# Replacements in an antibody Fv directed at a DUF3127 domain-containing protein

The target was a DUF3127 domain-containing protein from Bacteroidota: MHITGKLFEIGPPQQVSESFKKRNFVVEYIENPQYPEYISFELIQDKCDLLDGFTEKEEITVHFNLRGRKWTNPEGVVKYFNALQAWRLEKSNKSNDAAASNLSPSDLEDDLPF

The starting Fv, numbered sequentially along its heavy (H:) and light (L:) chains, was: VH: EVQLVESGGGLVKPGGSLKLSCAASGFTLSGSFMSWVRQTPEKRLELVAHIDIDDGDTYYPDTVKGRFTISRDNAKNTLYLQMSSLKSEDTAMYYCTREGYIIGGLNYWGQGTTLTVSS VL: DIVMTQSHKFMSTSVGDRVSITCKASQDIDGDLAWYQQRPGQSPKLLIYSASTRFTGVPDRFTGSGSGTDFTFTISSVQAEDLAVYYCQQYYIGLGTFGGGTKLEIK

Co-folded model of the target and the binder:
């Protein structure tokens, strides 16, 4: 699964046991401009380092798995827990340039000096 | 460094009360379950209190219900176990433990603090 | 309440041998089972969760299998440092309940 949005918040790495590390980050995801969505993702272990080289406000594509757990408490009431576990991050080819992407063929030549 | 450090154990007479503390450092309690697990002299493990840190819901086995109370102070990053009407069968090593919401199982354990209930 | 039964309280083995420890639930717990190792003088440590998934940093020689009510923990080639008590725990429903433990002796 993947979404594209603006990297809104970069959390610090957290060691949660001797051998377990995680890191949270937030993406601003907009399908309706009136109602931006703030989506929290987590990175596990060596994947925590995927955020090295990204900065807030960059447009990124996040590849992730849905994680969930069902737990029935002692009184028989069910709780559901969800997480979005990221495993790959990509920078957008044309970050912040939604207006410019329709204006210029030179977008295809950013890596080619003319 | 990540640590869970229990304190407050000791010797108590039957019918007495004691409060245990568990200080967490290097991470925050939020986003997890926290528990007190005791290990008897016979090496049996029993979860005696369980709390969902985020919503504050608490759970206890019948063996301690009404006598034990788990609580937390998120600002101090500290978990508590208030114990009352103590019995000799409550004698154990008490561990503070963490369980993630998604990955089940107690993935971090403190070193424990000892409670002895004896006349 | 779900009762977790480890039928062997003690097991003796030698370095390099394969050993298996069993755990049985009194009712179906799906795959919500954890295995813990407690070495002498130490706190328990999580080795396996979801019946078969190794926790981070756990060596490949430790494996878990089973679902429903019957679960097995296996050490494929025992090492001297594997001297410990091994506990199973269900976390499917209610408060997580533990098996009685199996002490592995290396000799």
């Amino acid at each position: 699964m993947h979404i594209t949005g603006k990297l809104f918040e970069i959390g610090p790495p957290q060691q949660v046991s001797e051998s377990f590390k995680k890191r949270n980050f937030v993406v601003e995801y907009i399908e309706n401009p009136q109602y931006p969505e703030y989506i929290s993702f987590e990175l596990i272990q060596d994947k925590c380092d995927l955020l090295d080289g990204f900065t807030e406000k960059e447009e990124i594509t996040v590849h992730f798995n849905l994680r969930g757990r069902k737990w029935t408490n002692p009184e028989g009431v069910v709780k559901y827990f969800n997480a979005l576990q990221a495993w790959r991050l990509e920078k957008s080819n044309k970050s912040n340039d939604a207006a410019a992407s329709n204006l210029s063929p030179s977008d295809l030549e950013d890596d080619l000096p003319f | 460094e990540v640590q869970l450090v229990e304190s407050g154990g000791g010797l108590v007479k039957p019918g007495g009360s004691l409060k245990l503390s568990c200080a967490a450092s290097g991470f925050t309690l939020s986003g997890s379950f926290m528990s007190w697990v005791r290990q008897t002299p016979e090496k049996r493990l029993e979860l005696v209190a369980h709390i969902d840190i985020d919503d504050g819901d608490t759970y206890y086995p019948d063996t301690v219900k009404g006598r034990f109370t788990i609580s937390r102070d998120n600002a101090k990053n500290t978990l508590y176990l208030q114990m009352s009407s103590l019995k000799s069968e409550d004698t154990a090593m008490y561990y503070c433990t963490r369980e993630g919401y998604i990955i089940g199982g107690l993935n971090y354990w403190g070193q424990g603090t000892t409670l002895t209930v004896s006349s | 309440d779900i009762v977790m039964t480890q039928s062997h309280k003690f097991m003796s083995t030698s370095v390099g041998d394969r050993v298996s420890i069993t755990c049985k639930a009194s009712q179906d717990i799906d795959g919500d089972l954890a295995w813990y190792q407690q070495r002498p003088g130490q706190s328990p440590k999580l080795l396996i969760y979801s019946a078969s998934t190794r926790f981070t940093g756990v060596p490949d020689r430790f494996t878990g299998s089973g679902s429903g009510t019957d679960f097995t923990f296996t050490i494929s080639s025992v090492q001297a440092e594997d001297l410990a008590v091994y506990y199973c725990q269900q976390y499917y429903i209610g408060l997580g309940t533990f098996g009685g433990g199996t002490k592995l002796e290396i000799k």

All structures and outcomes were computed rather than measured, each effect coming from a comparison of predicted interfaces.

## H:Asn107Asp

On this prediction, H:Asn107Asp would make binding little different. In CDR-H3, the asparagine only grazed target Ser17, and the aspartate only grazed Val16 and Ser17, so the new charge apparently found no partner. The starting design was retained.

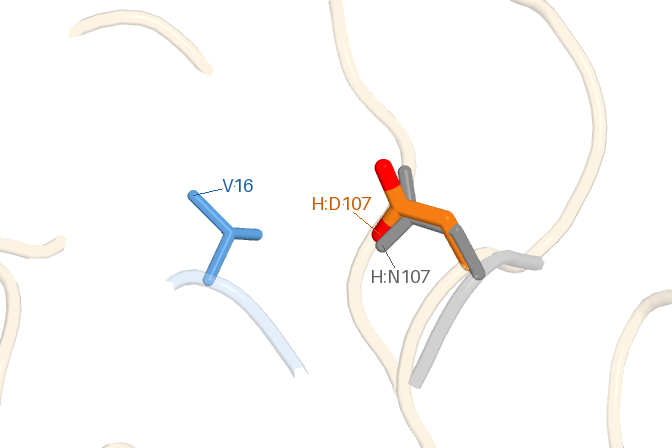
H:Asn107Asp beside target Val16, with the old side chain gray, the new one orange and the target blue. Only one of the repeated predictions is pictured each time, with dashes for its possible hydrogen bonds; the text follows the consensus of the predictions, so the two can differ.

## H:Phe33Leu + H:Arg98Ala + H:Gly104Asn + L:Thr56Ser

Here these replacements sharply lowered predicted binding. H:Phe33 had rested against target Trp71 and Phe81, H:Arg98 against Val16 and L:Thr56 against Gln45, while H:Gly104 lay at the edge of Arg69. The mutant could not be placed reliably and was discarded. Lost aromatic packing may have contributed, but no replacement could be singled out.

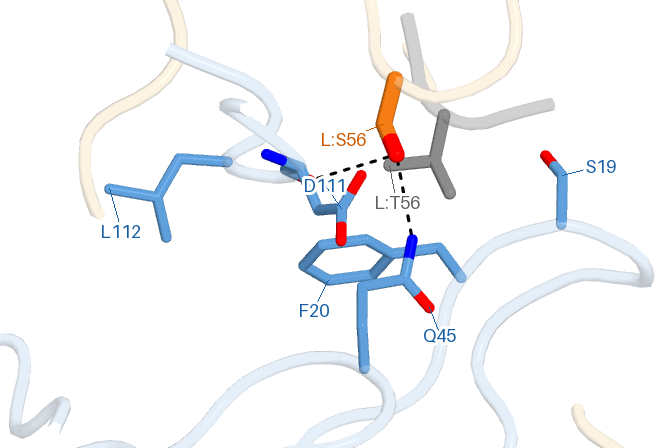
L:Thr56Ser, with target residues including Ser19, Phe20 and Gln45.

## H:Tyr101Gly

After H:Tyr101Gly, the computed affinity was far lower. This CDR-H3 tyrosine had lain against target Phe81 while its backbone hydrogen-bonded to Arg69. With glycine, no dependable binding arrangement emerged, plausibly because the ring was gone and the loop was more flexible. Tyrosine was kept.

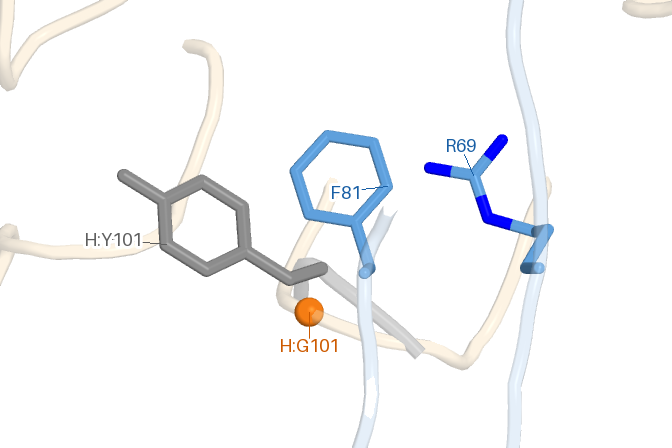
H:Tyr101Gly beside target Arg69 and Phe81.

## H:Phe27Lys + H:Thr28Ile + H:Tyr59Ile + H:Asn107Pro

What this combination did to modelled binding was weaken it severely. H:Phe27 had contacted target Val16, and H:Tyr59 had covered Trp71, Asn73 and Pro74 while hydrogen-bonding to Lys79. H:Thr28 and H:Asn107 had been marginal contacts. The rejected mutant's position was uncertain, so losing the tyrosine and constraining CDR-H3 with proline were only possible explanations.

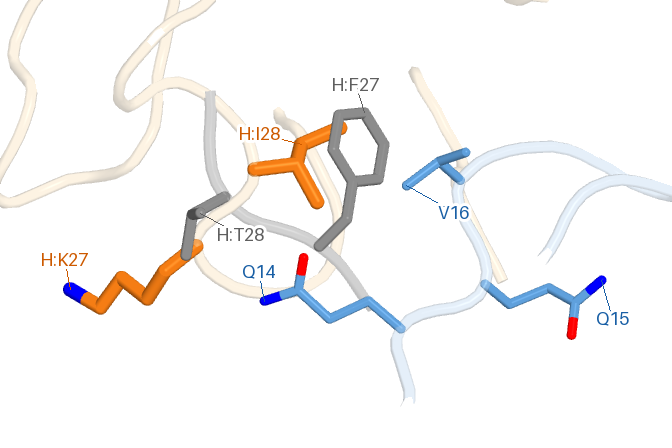
H:Phe27Lys + H:Thr28Ile, superimposed on the earlier design's pose, with target Gln14, Gln15 and Val16.

## L:Leu33Val

L:Leu33Val was predicted to leave binding about the same. Neither residue at this CDR-L1 position made a consistent contact with the target, which probably explained why a conservative hydrophobic exchange mattered little. It was not carried forward.

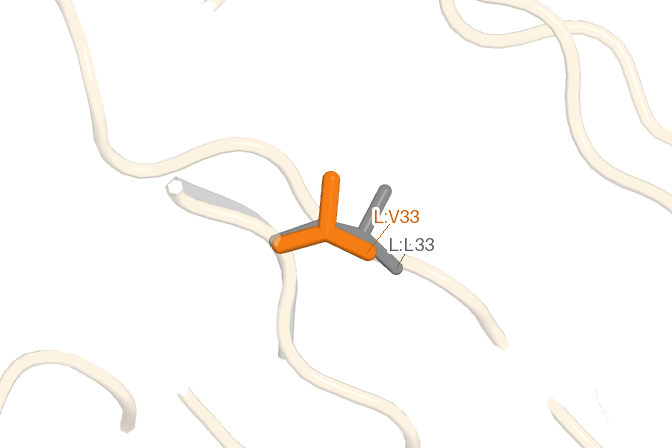
L:Leu33Val, with no target residue near enough to be drawn.

## H:Gly100Asp

Here H:Gly100Asp raised predicted binding. The CDR-H3 glycine had offered only a backbone hydrogen bond to target Arg69. Aspartate preserved it and added a salt bridge to target Lys22, although L:Leu95 lost contact with Pro74. Because Lys22 lay near the similarly positive H:Arg98, a carboxylate probably suited the local charge. This mutant became the best design so far.

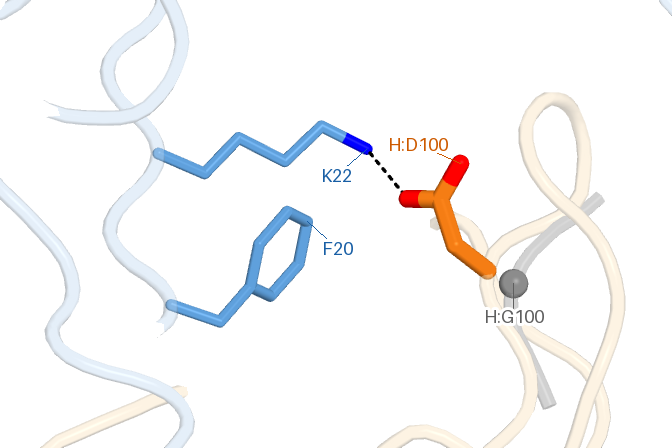
H:Gly100Asp beside target Phe20 and Lys22.

## H:Tyr59Gln + H:Asp100Trp + H:Ile102Val + L:Tyr91Val

After these replacements, the expected affinity was much lower. H:Trp100 lay against target Val16 and Lys22 but could not form the salt bridge. H:Gln59 kept only Pro74, the shorter H:Val102 kept Phe81 but lost Arg67, Asn82 and Ala83, and L:Val91 scarcely reached Arg69, which the tyrosine had engaged. Lost charge pairing and thinner packing may both have mattered, and the mutant was dropped.

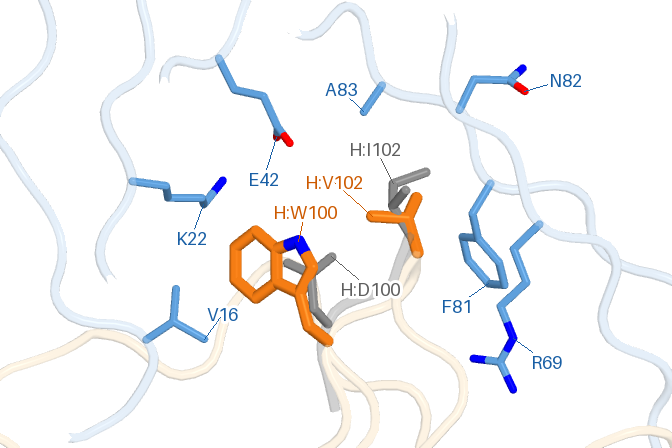
H:Ile102Val + H:Asp100Trp, with target residues including Val16, Lys22, Phe81, Asn82 and Ala83.

## H:Gly26Gln + H:Phe27Ser + H:Gly104Glu + L:Ile93Thr

The effect of this set was to strengthen modelled binding. In CDR-H1, H:Gln26 turned a glancing contact with target Gln15 into packing and a hydrogen bond between backbones. H:Ser27 settled against Val16, which phenylalanine only brushed in the best design so far, and the backbone of H:Thr28 gained a hydrogen bond to Gln14. The loop thus appeared to fit this target strand better.

H:Glu104 packed against target Arg69 where glycine had hardly reached, though without a salt bridge. L:Thr93 loosened the contact with Thr72, and other contacts shifted in both directions. No replacement could be credited alone, and all were carried forward.

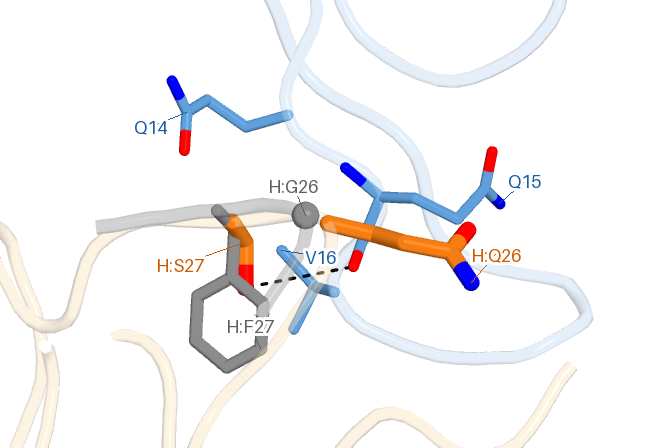
H:Phe27Ser + H:Gly26Gln alongside target Gln14, Gln15 and Val16.

## H:Tyr108Ser

On this prediction, H:Tyr108Ser would make binding stronger. At the end of CDR-H3, tyrosine had leaned on target Ser17, whereas serine met Val16 and hydrogen-bonded to its backbone. Framework H:Gln3 gained contacts with Gln15 and Val16, and the backbone of H:Asn107 bonded to Ser17. The smaller side chain probably let the target strand approach more closely, and it joined the best design so far.

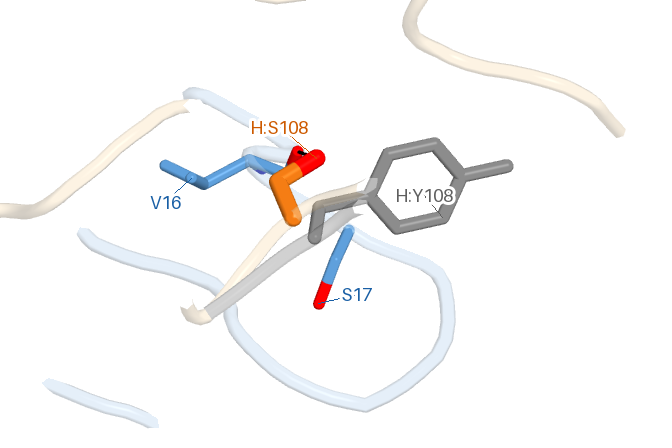
H:Tyr108Ser beside target Val16 and Ser17.

## H:Asp100Gly + H:Tyr101Thr + H:Ile102Val + L:Thr93Ser

Here the combined replacements greatly lowered computed binding. Restoring H:Gly100 removed the salt bridge to target Lys22 and the packing with Phe20. H:Thr101 still met Phe81 but lost the backbone bond to Arg69, H:Val102 lost Gly68, and L:Ser93 remained peripheral. The damage most likely arose in CDR-H3, and the mutant was set aside.

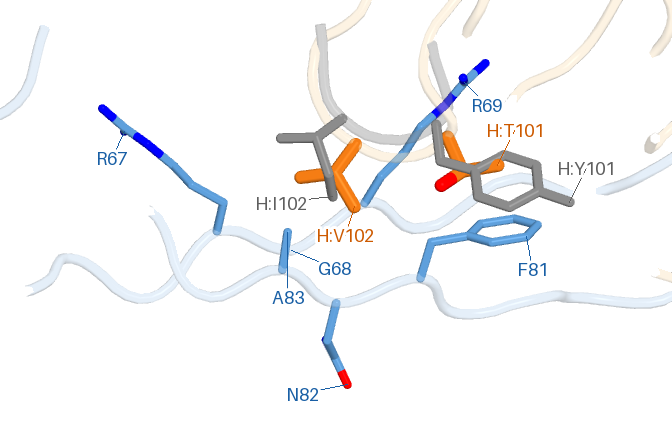
H:Ile102Val + H:Tyr101Thr with target Arg67 to Arg69 and Phe81 to Ala83.

## L:Gly94Tyr

After L:Gly94Tyr, the predicted affinity was far lower. The CDR-L3 glycine had formed a main-chain hydrogen bond with the backbone of target Thr72. Tyrosine contacted Trp71, Asn73 and Pro74, but that bond disappeared. Glycine may have allowed a close approach or a backbone conformation that added packing could not replace, and it was retained.

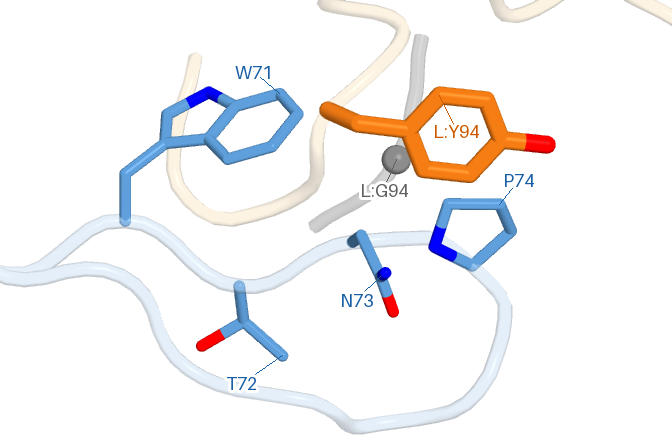
L:Gly94Tyr with target Trp71, Thr72, Asn73 and Pro74.

## H:Asp52Glu + H:Asp100Ser + H:Tyr101Trp + L:Tyr92Ile

What these replacements did to expected binding was weaken it greatly. H:Glu52, in CDR-H2, met target Phe81 instead of pairing with Lys79, and H:Ser100 kept Phe20 but lost Lys22. H:Trp101 preserved the bond to Arg69 and spread across Arg67 to Arg69 and Phe81 to Ala83, apparently displacing H:Ile102 from Gly68, Phe81 and Asn82. L:Ile92, like the tyrosine, only skimmed Thr72. Broken salt bridges and crowding were both plausible causes, and none of the replacements was kept.

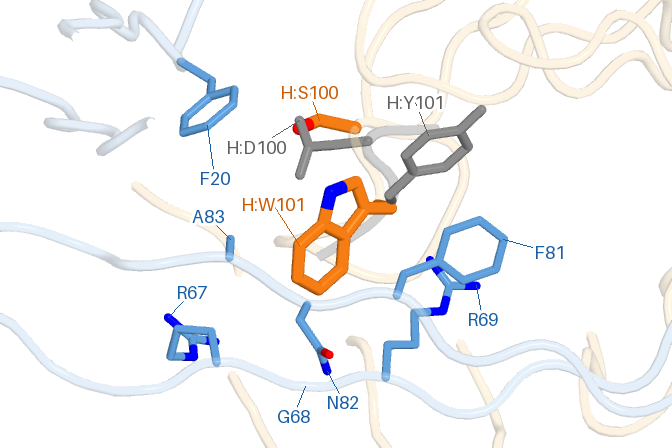
H:Tyr101Trp + H:Asp100Ser with target Phe20, Arg67 to Arg69 and Phe81 to Ala83.

## H:Tyr101Ser

H:Tyr101Ser was predicted to make binding weaker. Serine still contacted target Phe81, but the backbone bond to Arg69 was lost, as was the contact of L:Thr56 with Phe20. Together with the glycine result, this suggested that tyrosine both supplied packing surface and helped position the loop. It stayed in the design.

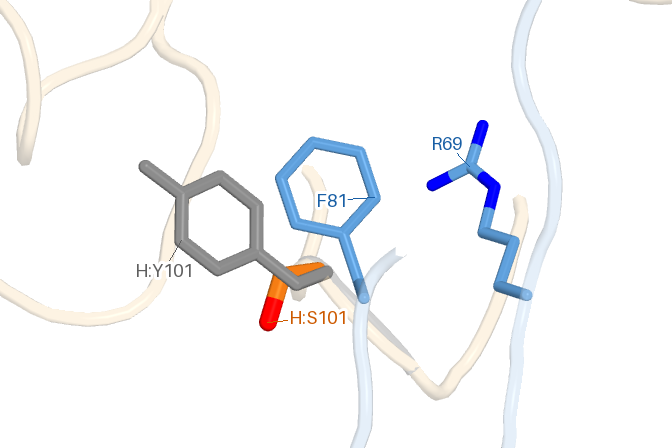
H:Tyr101Ser beside target Arg69 and Phe81.

## H:Ser27Asn + H:Asp100Phe + H:Tyr101Leu + H:Glu104Tyr

Here the set lowered modelled binding by a large margin. H:Phe100 exchanged the salt bridge for packing against target Val16 and Lys22, and H:Leu101 kept Phe81 without the bond to Arg69. H:Asn27 and H:Tyr104 gained hydrogen bonds to the backbones of Gln15 and Gly68 respectively, while H:Gln26 lost its bond with Gln15. The gains seemingly failed to offset the losses, and the mutant was discarded.

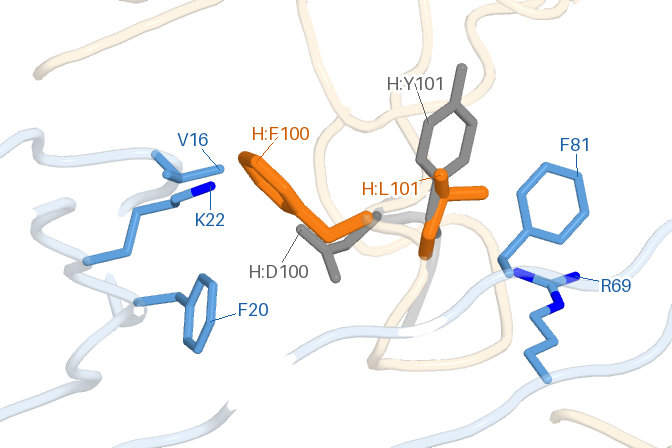
H:Asp100Phe + H:Tyr101Leu with target Val16, Phe20, Lys22, Arg69 and Phe81.

## H:Arg98Tyr

After H:Arg98Tyr, the computed affinity was lower. At the base of CDR-H3, tyrosine kept the contact with target Val16, added Phe20 and replaced the like-charge proximity to Lys22 with a hydrogen bond. These local contacts did not explain the result. H:Gln26 did lose its hold on Gln15, and H:Gln3 its bond to the Glu18 backbone, which may have outweighed the hydrogen bonds gained here and elsewhere. Arginine was retained.

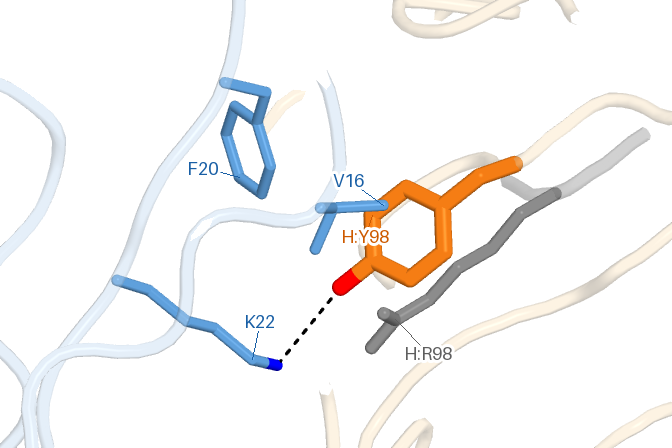
H:Arg98Tyr with target Val16, Phe20 and Lys22.

## L:Tyr92Lys

L:Tyr92Lys left predicted binding essentially as it was. Both side chains at this CDR-L3 position made only faint contact with target Thr72, suggesting a peripheral role. The replacement was not adopted.

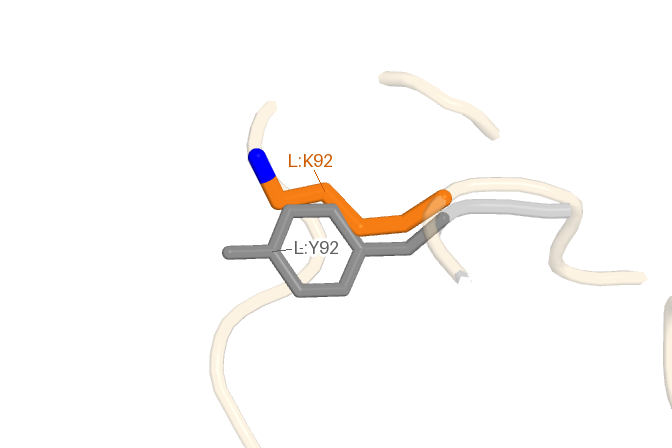
L:Tyr92Lys, with no target residue close enough to be drawn.

## The final design and what the predictions favored

The overall best design carried H:Gly26Gln + H:Phe27Ser + H:Gly100Asp + H:Gly104Glu + H:Tyr108Ser + L:Ile93Thr. Its interface was modelled with confidence, and its predicted binding was far stronger than that of the starting design.

Its sequence was: VH: EVQLVESGGGLVKPGGSLKLSCAASQSTLSGSFMSWVRQTPEKRLELVAHIDIDDGDTYYPDTVKGRFTISRDNAKNTLYLQMSSLKSEDTAMYYCTREDYIIEGLNSWGQGTTLTVSS VL: DIVMTQSHKFMSTSVGDRVSITCKASQDIDGDLAWYQQRPGQSPKLLIYSASTRFTGVPDRFTGSGSGTDFTFTISSVQAEDLAVYYCQQYYTGLGTFGGGTKLEIK

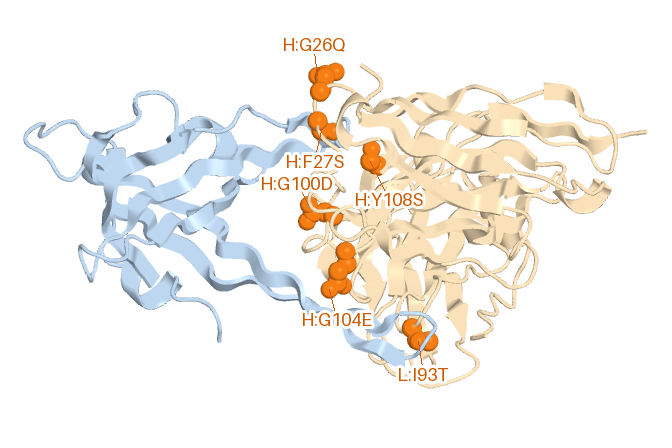
The whole final complex, with the target pale blue, the binder pale orange and side chains that differ from the start as orange spheres.

The predictions favored acidic side chains opposite the target's basic residues: H:Asp100 at Lys22, H:Glu99 at Arg69, and H:Asp52, H:Asp55 and H:Asp57 around Lys79. Of these, only H:Asp100 was tested alone. The preferred designs also covered the surface around target Trp71 and Phe81 with aromatic and hydrophobic residues, notably H:Phe33, H:Tyr59, H:Tyr101 and H:Ile102, with the most direct evidence for H:Tyr101.

Where the binder met the backbone of a target strand, the predictions favored small residues: serine at H:108 beside Val16, and glycine at L:94 beside Thr72. H:Gln26 and H:Ser27 also lay along a strand, but were supported only as part of a group. The changes to avoid were shrinking H:Tyr101, placing a bulky ring at L:94, exchanging H:Arg98 for tyrosine and giving up the charge at H:100. Extra packing was not favored when it cost a salt bridge or a hydrogen bond between the two backbones.